# Fitting an antibody Fv to a bacterial antitoxin

The surface covered on this antitoxin from Alphaproteobacteria has two parts: a group of strands with their adjoining loops, and a neighbouring helical stretch. Small aliphatic side chains lie there among polar and charged ones, with basic residues outnumbering acidic.

Target sequence: MPQVRAVPASDFSRNFGKYQDEAIKAGVINVTSHGRVVGAYLSATELEHFERLKRREREVLKIGELDDDTLAAIEAAEYGVEPR

Starting Fv: VH: DVQLQESGPSLVKPSQTLSLTCSVTGDSIEGQVLSWIRKFPGNRLEYMGYVLPSGNAYYNPSLKSRISITRDTSKNQYYLDLNSVTTEDTATYYCANHDLDYWGQGTLVTVSA VL: DIVLTQSPATLSVTPGNSVSLSCRASQSIKDFLHWYQQKSHESPRLLIKYASELESGIPSRFRGRGRGTRFRLSINSVETEDFGMYFCQQSWSQPLTFGGGTKLEIK

A model of the two together, with the target as the first chain:
């Protein structure tokens, strides 16, 4: 499991390269200002994962808004046969 | 302004769990990262760990699985639990913000039979 | 863990004289070294961050120097309010670690 990491903004700005390397291992570097999280730096791998999760979240919401006929058509397509 | 105040028992028996509270006034802890530090007799300081707004925590490996740091935003509080204490856990315990530029006043906890 | 070794353990000084405190790191920590003061019955107080940056509200008689593994805190013309403990702390690597402290006391 990646290690939890939180870094003050002043530390982060003073050595971005170090924290870029650390993000490869930790996945996410939380950045703080006056003890409060103001953002995070994500490794490229973690950013890709985040984008996949956001895409799947949007698809679930769209499915929840569909009528029964549309849901049946989608399910038929999942068995490898497109309804007409 | 923001103030940090540690509280809890001043005396704990060996093998018990030491439980402390850090109460925050003057601002919400939402979004805040708070650390626990302790100072042993003889003036040695030890960084114990911190907890993120997500509830995920970092713990100093020296404390292994004995430590738990948690938060409750509705009460504006942070908590420290240290399991299976021994007399070597006698110390003054501080909470501080993650930058370590703002500390509570500290609370002395003695572990004694 | 990065070990910070402070020396001397105790430093006695007459007010008005100047002193210098040492902190040595077991490995290079660039300038990620910070200095704290702790007076009796008080919480630690940040004096200097990143080896040489004076914290807001700290008197200019405090000065930090160093980089890599060797660091010093200087106090020019020590005042009676300066007596107490001084700790160095590194933020280069987790876990964060502190030096063993230097006690500054009246001669």
């Amino acid at each position: 499991m990646p290690q939890v990491r939180a870094v003050p903004a002043s530390d982060f700005s003073r050595n971005f390269g170090k924290y870029q390397d650390e993000a490869i291992k930790a996945g996410v570097i939380n950045v703080t200002s006056h003890g409060r999280v103001v953002g995070a730096y994500l490794s490229a791998t973690e950013l890709e994962h985040f984008e996949r999760l956001k895409r799947r979240e949007r698809e679930v919401l769209k499915i929840g808004e569909l009528d029964d006929d549309t849901l049946a058509a989608i399910e038929a397509a999942e068995y490898g046969v497109e309804p007409r | 302004d923001v103030q940090l105040q540690e509280s809890g028992p001043s005396l704990v028996k060996p093998s018990q769990t030491l439980s402390l509270t850090c109460s925050v006034t003057g601002d919400s802890i939402e979004g805040q990262v708070l650390s626990w530090i302790r100072k042993f007799p003889g003036n040695r300081l030890e960084y114990m760990g911190y907890v993120l707004p997500s509830g995920n925590a970092y713990y100093n490996p020296s404390l292994k699985s004995r430590i738990s740091i948690t938060r409750d935003t509705s009460k504006n509080q942070y908590y420290l639990d240290l399991n299976s204490v021994t007399t070597e856990d006698t110390a003054t315990y501080y909470c501080a913000n993650h930058d370590l530029d703002y500390w509570g006043q500290g609370t002395l906890v003695t572990v004694s039979a | 863990d990065i070990v910070l070794t402070q020396s001397p353990a105790t430093l006695s000084v007459t007010p008005g004289n100047s002193v210098s405190l040492s902190c040595r790191a077991s490995q290079s920590i660039k300038d990620f070294l910070h200095w704290y003061q702790q007076k009796s019955h008080e919480s630690p107080r940040l004096l200097i961050k990143y080896a040489s940056e004076l914290e807001s509200g700290i008197p200019s008689r405090f000065r930090g120097r160093g980089r890599g593994t060797r660091f010093r805190l200087s106090i020019n013309s020590v005042e009676t309010e300066d007596f107490g403990m001084y700790f160095c702390q590194q933020s280069w690597s987790q876990p964060l670690t502190f030096g063993g402290g230097t006690k500054l006391e009246i001669k």

Every complex described here is a computed model, and every binding outcome is a prediction rather than a measurement. The prefixes H: and L: mark the binder's heavy and light chains, and target residues have no prefix. Numbering runs sequentially along each chain.

At the start, the heavy chain lies over the strands around Val4 and Thr32 to Val37, while the light chain mostly faces Ser10 to Lys18. Each variant is made from the best design so far, called the baseline.

## H:S54N and H:H98V

Against the target, the H:S54N, H:H98V variant is predicted to perform better than the starting design. H:His98 touches Pro8 and Ala6, hydrogen-bonding to the latter's backbone, whereas valine rests against Thr32. Neither residue at H:54 makes steady contact, so the compact valine is the likelier contributor, though it is not tested alone. Both swaps are carried forward.

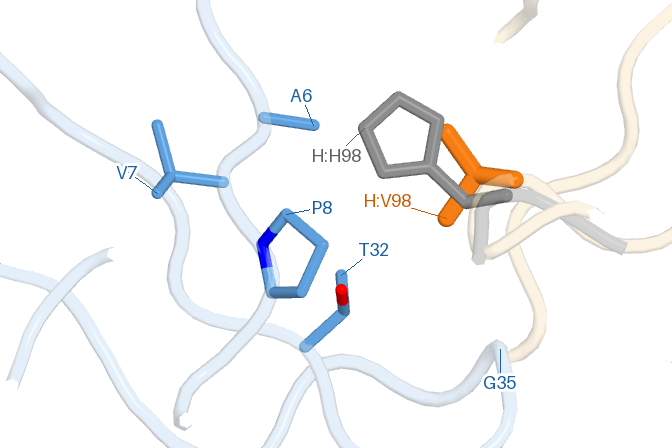
H:H98V, with the old side chain gray, the new one orange, and target residues including Ala6, Pro8 and Thr32 blue. Throughout, dashed lines are the polar contacts of just the one model drawn; some don't hold up in repeat predictions, and the text doesn't count them.

## H:G31Y and L:W92R

As a result of H:G31Y and L:W92R, much predicted affinity is lost. L:Trp92 lies against Asn15 and Lys18. Arginine keeps the backbone hydrogen bond to Lys18 but replaces that packing with a probably repulsive positive charge. H:Tyr31 preserves the main-chain bond with Val37, although neighbouring H:Glu30 loses its bond to Arg36. Neither swap is kept.

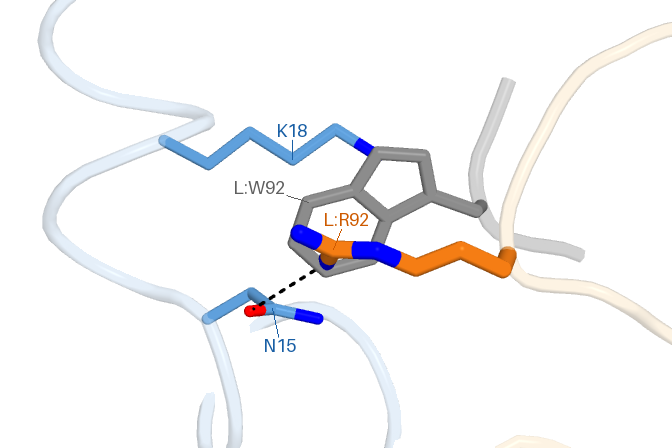
L:W92R beside Asn15 and Lys18.

## H:D27S, H:P53I and H:D99S

With H:D27S, H:P53I and H:D99S included, the binder is expected to fall far below the baseline. The variant cannot be placed reliably, so only the old contacts offer clues. H:Asp27 pairs with Arg36, H:Pro53 touches Val37, and H:Asp99 hydrogen-bonds to Thr32 and the backbone of His34 and Gly35. Short, neutral serines probably cannot stand in for the carboxylates.

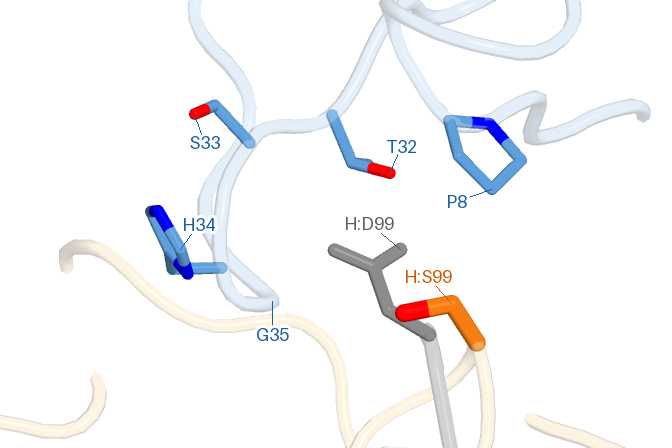
H:D99S laid onto the baseline pose near Thr32, His34 and Gly35.

## H:L52R and L:D31T

Relative to the baseline, H:L52R with L:D31T sharply lowers predicted affinity. No trustworthy pose emerges. One swap puts a charge where leucine fits against Val4 and Asn30, and the other removes a salt bridge to Arg14. Either could account for the loss.

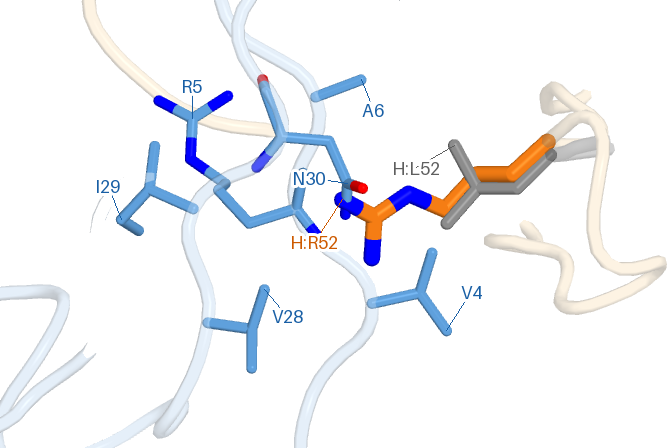
H:L52R laid onto the baseline pose near Val4 and Asn30.

## L:E53D and L:Q94K

The L:E53D, L:Q94K variant's computed affinity decreases. The shorter acid at L:53 still reaches Arg14. Lysine at L:94 trades glutamine's hydrogen bonds to Val4 and Arg5 for one to the Ala6 backbone, and its charge sits near Arg5, making it the more plausible liability.

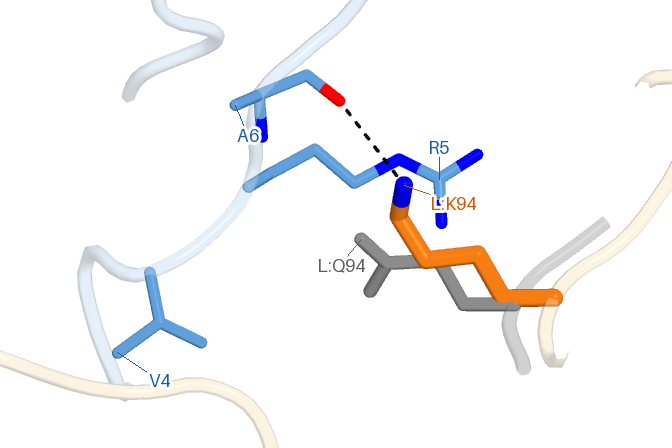
L:Q94K beside Val4, Arg5 and Ala6.

## H:D27Y, L:Y50T and L:Q94D

In mutant H:D27Y, L:Y50T, L:Q94D, modelled binding is greatly diminished. L:Tyr50 lies across Ser10, Asp11 and Arg14 and hydrogen-bonds to the serine and aspartate, while threonine hardly reaches the helix. H:Tyr27 gives up the salt bridge to Arg36. L:Asp94 forms a new one with Arg5, apparently too little to compensate.

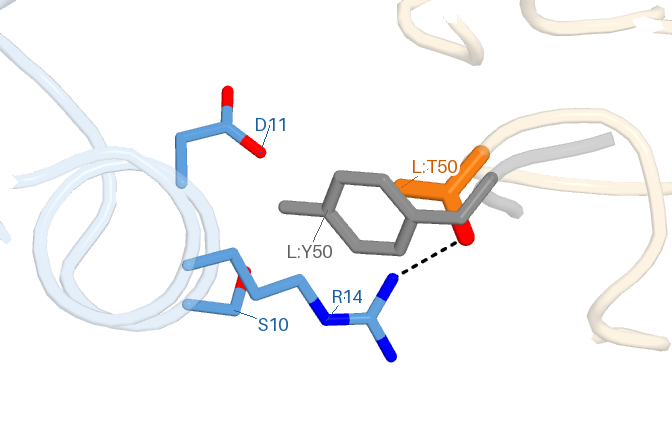
L:Y50T beside Ser10, Asp11 and Arg14.

## H:Y50I and L:Y50E

Against the target, the H:Y50I, L:Y50E variant is predicted to perform worse than the baseline. H:Ile50 still touches Val4 but loses tyrosine's hold on Ala6. L:Glu50 exchanges the ring's packing and hydrogen bonds for a salt bridge to Arg14. Charge pairing seems unable to replace what the two tyrosines supply.

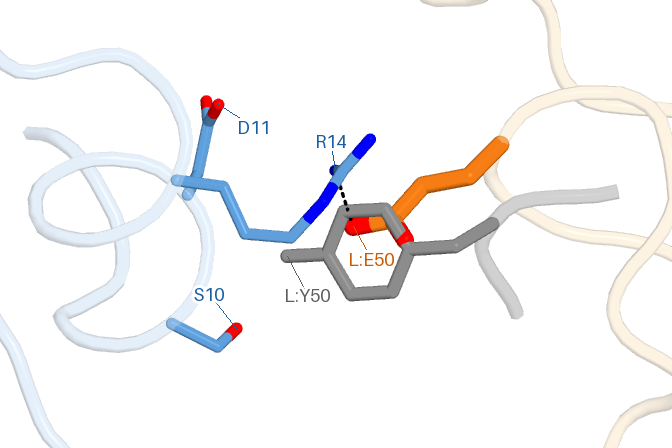
L:Y50E beside Ser10, Asp11 and Arg14.

## H:Q32Y and L:P95L

As a result of H:Q32Y and L:P95L, predicted affinity is gained. H:Gln32 touches only Arg36, whereas tyrosine also covers Gly35, whose lack of a side chain may let a flat ring approach closely. L:95 has no steady contact before or after, so any contribution is presumably indirect. Both swaps join the baseline.

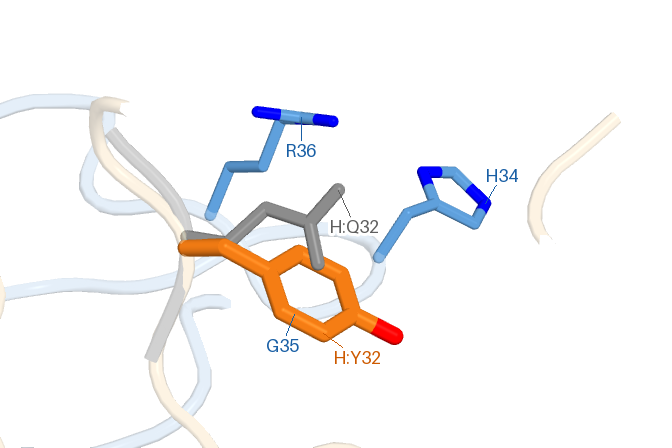
H:Q32Y beside His34, Gly35 and Arg36.

## H:Y32F, H:Y50R and L:Y50H

With H:Y32F, H:Y50R and L:Y50H included, the binder is expected to underperform the baseline. H:Phe32 retains the ring's contacts. H:Arg50 bonds to the Val4 backbone, but abandons packing against Val4 and Ala6 and brings positive charge near Arg5. L:His50 keeps a hydrogen bond to Asp11 while losing those to its backbone and to Ser10.

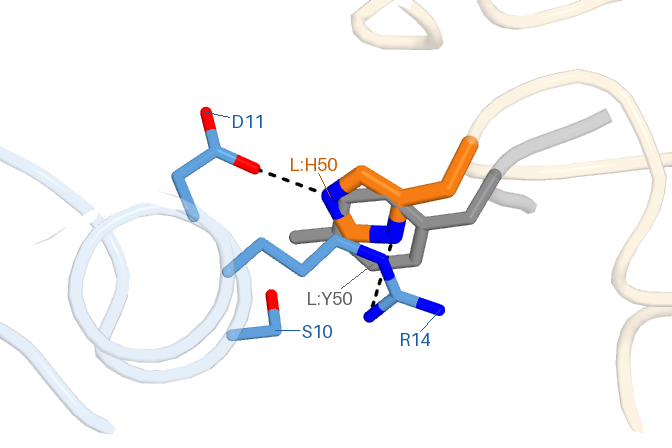
L:Y50H beside Ser10, Asp11 and Arg14.

## H:Y32F, H:N56L and L:Q94L

Relative to the baseline, combining H:Y32F, H:N56L and L:Q94L lowers predicted affinity. Here H:Phe32 touches Arg36 but not Gly35. L:Leu94 stays against Arg5 without glutamine's hydrogen bond to the Val4 backbone. New packing between H:Leu56 and Gln3 appears not to repay these losses.

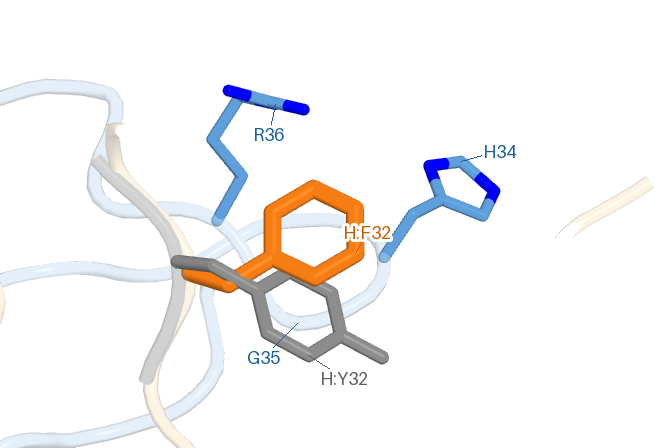
H:Y32F beside His34, Gly35 and Arg36.

## H:E30K and H:Y32M

The H:E30K, H:Y32M variant's computed affinity is roughly maintained. H:30 bonds to Arg36 through its own backbone, which may be why reversing its charge is tolerated. Methionine only grazes Gly35 and Arg36, and the contacts do not explain why losing the ring shows no net cost. The baseline stays as it is.

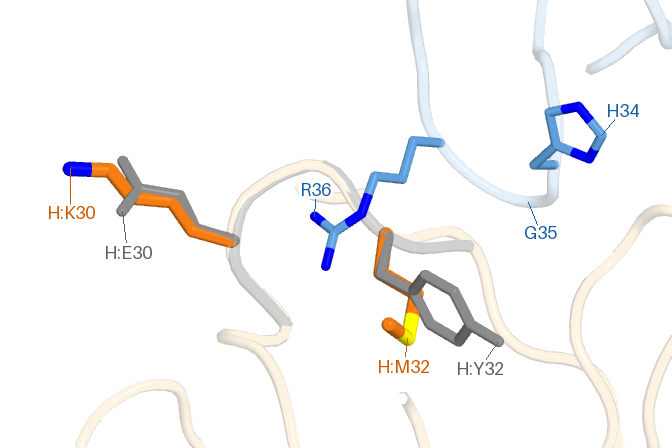
H:Y32M and H:E30K near His34, Gly35 and Arg36.

## H:Y50R, H:P53A and L:Q94N

In mutant H:Y50R, H:P53A, L:Q94N, modelled binding is strongly diminished. H:Arg50 again sacrifices packing and approaches the like charge of Arg5. H:Ala53 loses proline's contact with Val37, and L:Asn94 hydrogen-bonds to Arg5 instead of Val4. Reduced cover of both target valines probably adds to the repulsion.

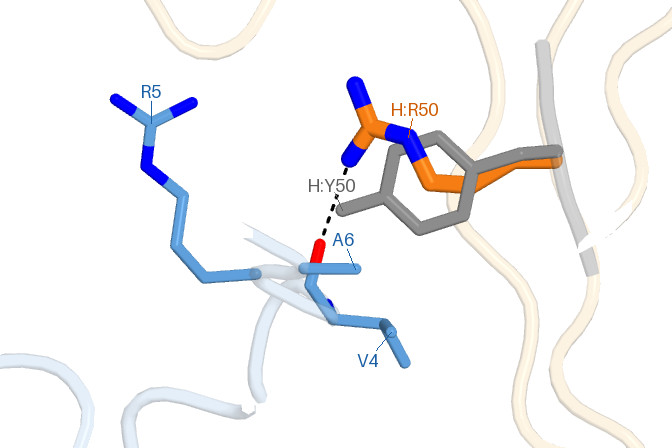
H:Y50R beside Val4, Arg5 and Ala6.

## H:V33I, H:A57R and L:Y50W

Against the target, the H:V33I, H:A57R, L:Y50W variant is predicted to perform worse than the baseline. Tryptophan covers the same helical residues as L:Tyr50 without its hydrogen bonds, suggesting that an aromatic ring alone is insufficient. H:Ile33 gains contact with Val37 as H:Pro53 loses it, and H:57 remains at the fringe near Val4.

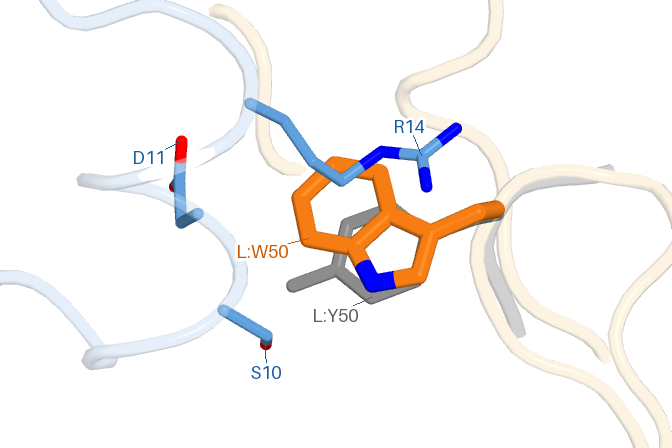
L:Y50W beside Ser10, Asp11 and Arg14.

## H:G31F, L:I29V and L:S91P

As a result of H:G31F, L:I29V and L:S91P, predicted affinity is gained. H:Phe31 keeps the main-chain bond with Val37, L:Val29 makes no steady contact, and L:Pro91 drops serine's hydrogen bond to Asp11. L:Phe32 now meets Tyr19, but H:Glu30 and L:Lys30 lose hydrogen bonds, so the contacts explain the gain poorly. All three swaps enter the baseline. Tolerance of a ring at H:31 also hints that L:W92R was the costlier partner of H:G31Y.

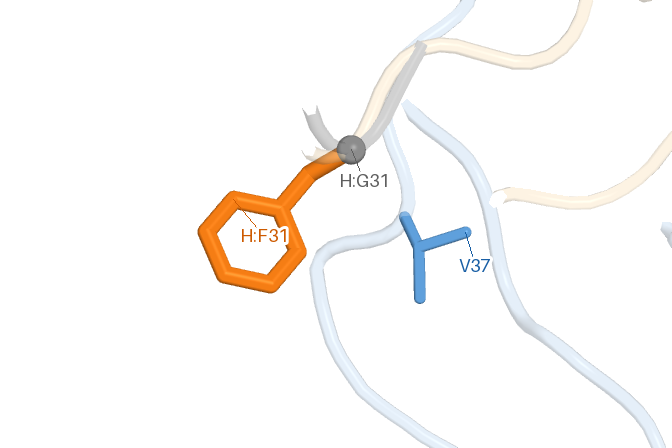
H:G31F beside Val37.

## H:Y58F and H:D99K

With H:Y58F and H:D99K included, the binder is expected to trail the baseline by a wide margin. Its pose is uncertain. Phenylalanine conserves the ring that touches Val4, so suspicion falls on lysine, which is longer than H:Asp99 and cannot accept hydrogen bonds from Thr32 and the adjoining loop with its side chain.

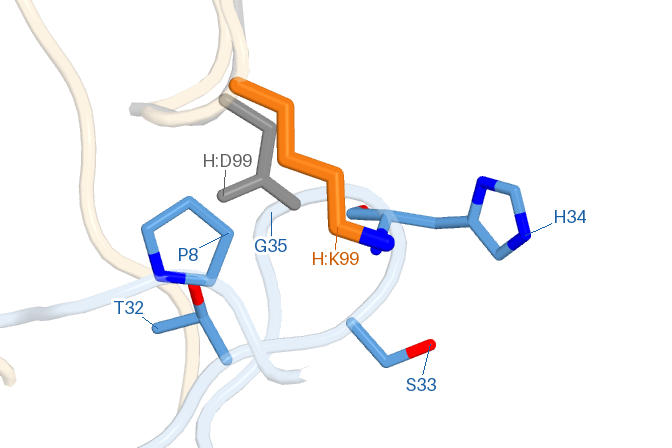
H:D99K laid onto the baseline pose near Thr32, His34 and Gly35.

## H:L52S, L:D31Q and L:P91N

Relative to the baseline, the set H:L52S, L:D31Q and L:P91N greatly lowers predicted affinity. Serine loses leucine's contacts with Val4 and Asn30, and H:Tyr50 and H:Tyr58 also stop packing against Val4. Neutral L:Gln31 forfeits the salt bridge to Arg14. L:Asn91 restores a hydrogen bond to Asp11, seemingly a small return.

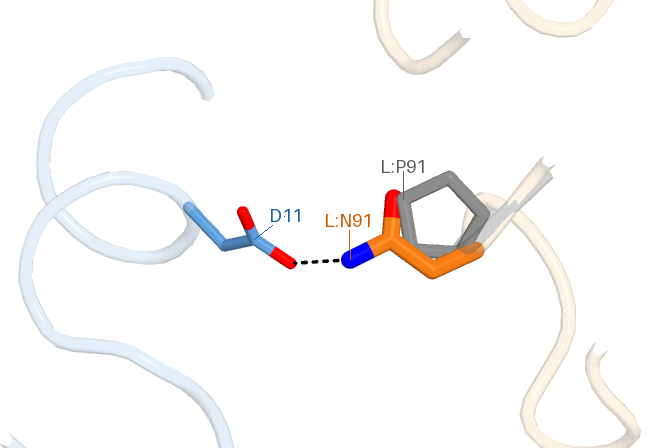
L:P91N beside Asp11.

## H:N97Y and L:E53W

The H:N97Y, L:E53W variant's computed affinity decreases steeply, and the model settles on no dependable arrangement. H:Asn97 sits against Gly35, where tyrosine may be too bulky, while tryptophan at L:53 removes an acidic partner of Arg14. Neither swap is kept.

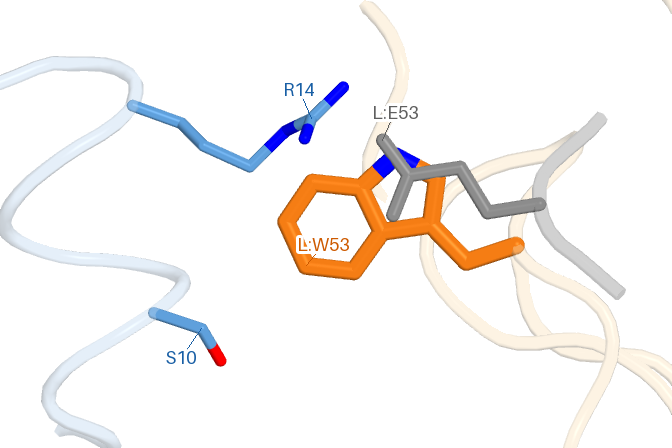
L:E53W laid onto the baseline pose near Ser10 and Arg14.

## The resulting design

The best design carries H:G31F, H:Q32Y, H:S54N, H:H98V, L:I29V, L:S91P and L:P95L. It is predicted to bind far better than the start, and its interface is modelled with confidence.

Final Fv: VH: DVQLQESGPSLVKPSQTLSLTCSVTGDSIEFYVLSWIRKFPGNRLEYMGYVLPNGNAYYNPSLKSRISITRDTSKNQYYLDLNSVTTEDTATYYCANVDLDYWGQGTLVTVSA VL: DIVLTQSPATLSVTPGNSVSLSCRASQSVKDFLHWYQQKSHESPRLLIKYASELESGIPSRFRGRGRGTRFRLSINSVETEDFGMYFCQQPWSQLLTFGGGTKLEIK

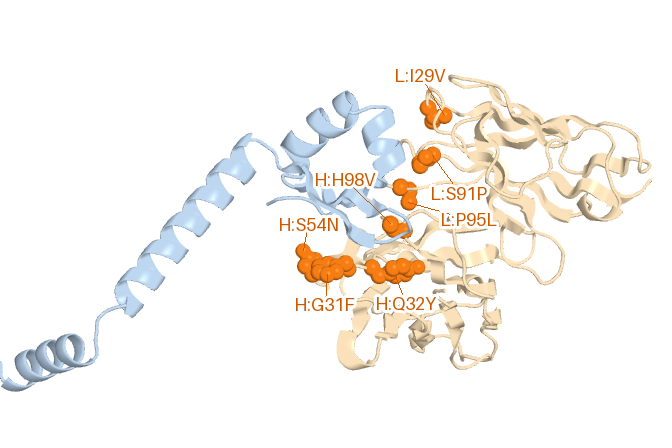
The whole final complex, with the target pale blue, the binder pale orange, and side chains that differ from the start as orange spheres.

## What this target wants

Because the swaps come in groups, preferences at single positions are inferences. On the helical side, the predictions favor acids at L:31 and L:53 around Arg14, and tyrosine at L:50 for both packing and hydrogen bonding at Ser10 and Asp11. L:Phe32 and L:Trp92 extend the aromatic cover toward Lys18 and Tyr19.

Over the strands, they favor H:Tyr50, H:Leu52 and H:Tyr58 around Val4, H:Pro53 against Val37, a compact valine at H:98, and glutamine at L:94. The loop at His34 and Gly35 is best served by aspartate at H:99 and a modest side chain at H:97. Nearby, H:Asp27 pairs with Arg36, and tyrosine suits H:32, although a variant with methionine does about as well. H:30 and H:31, whose contacts are through backbone, allow more freedom.

The predictions disfavor positive charge at H:50, L:92 and L:94, close to Arg5 or Lys18, and also at H:52 and H:99. They likewise weigh against shrinking the side chains that cover the target's valines, or removing the acids that meet Arg14, Arg36 and the loop backbone.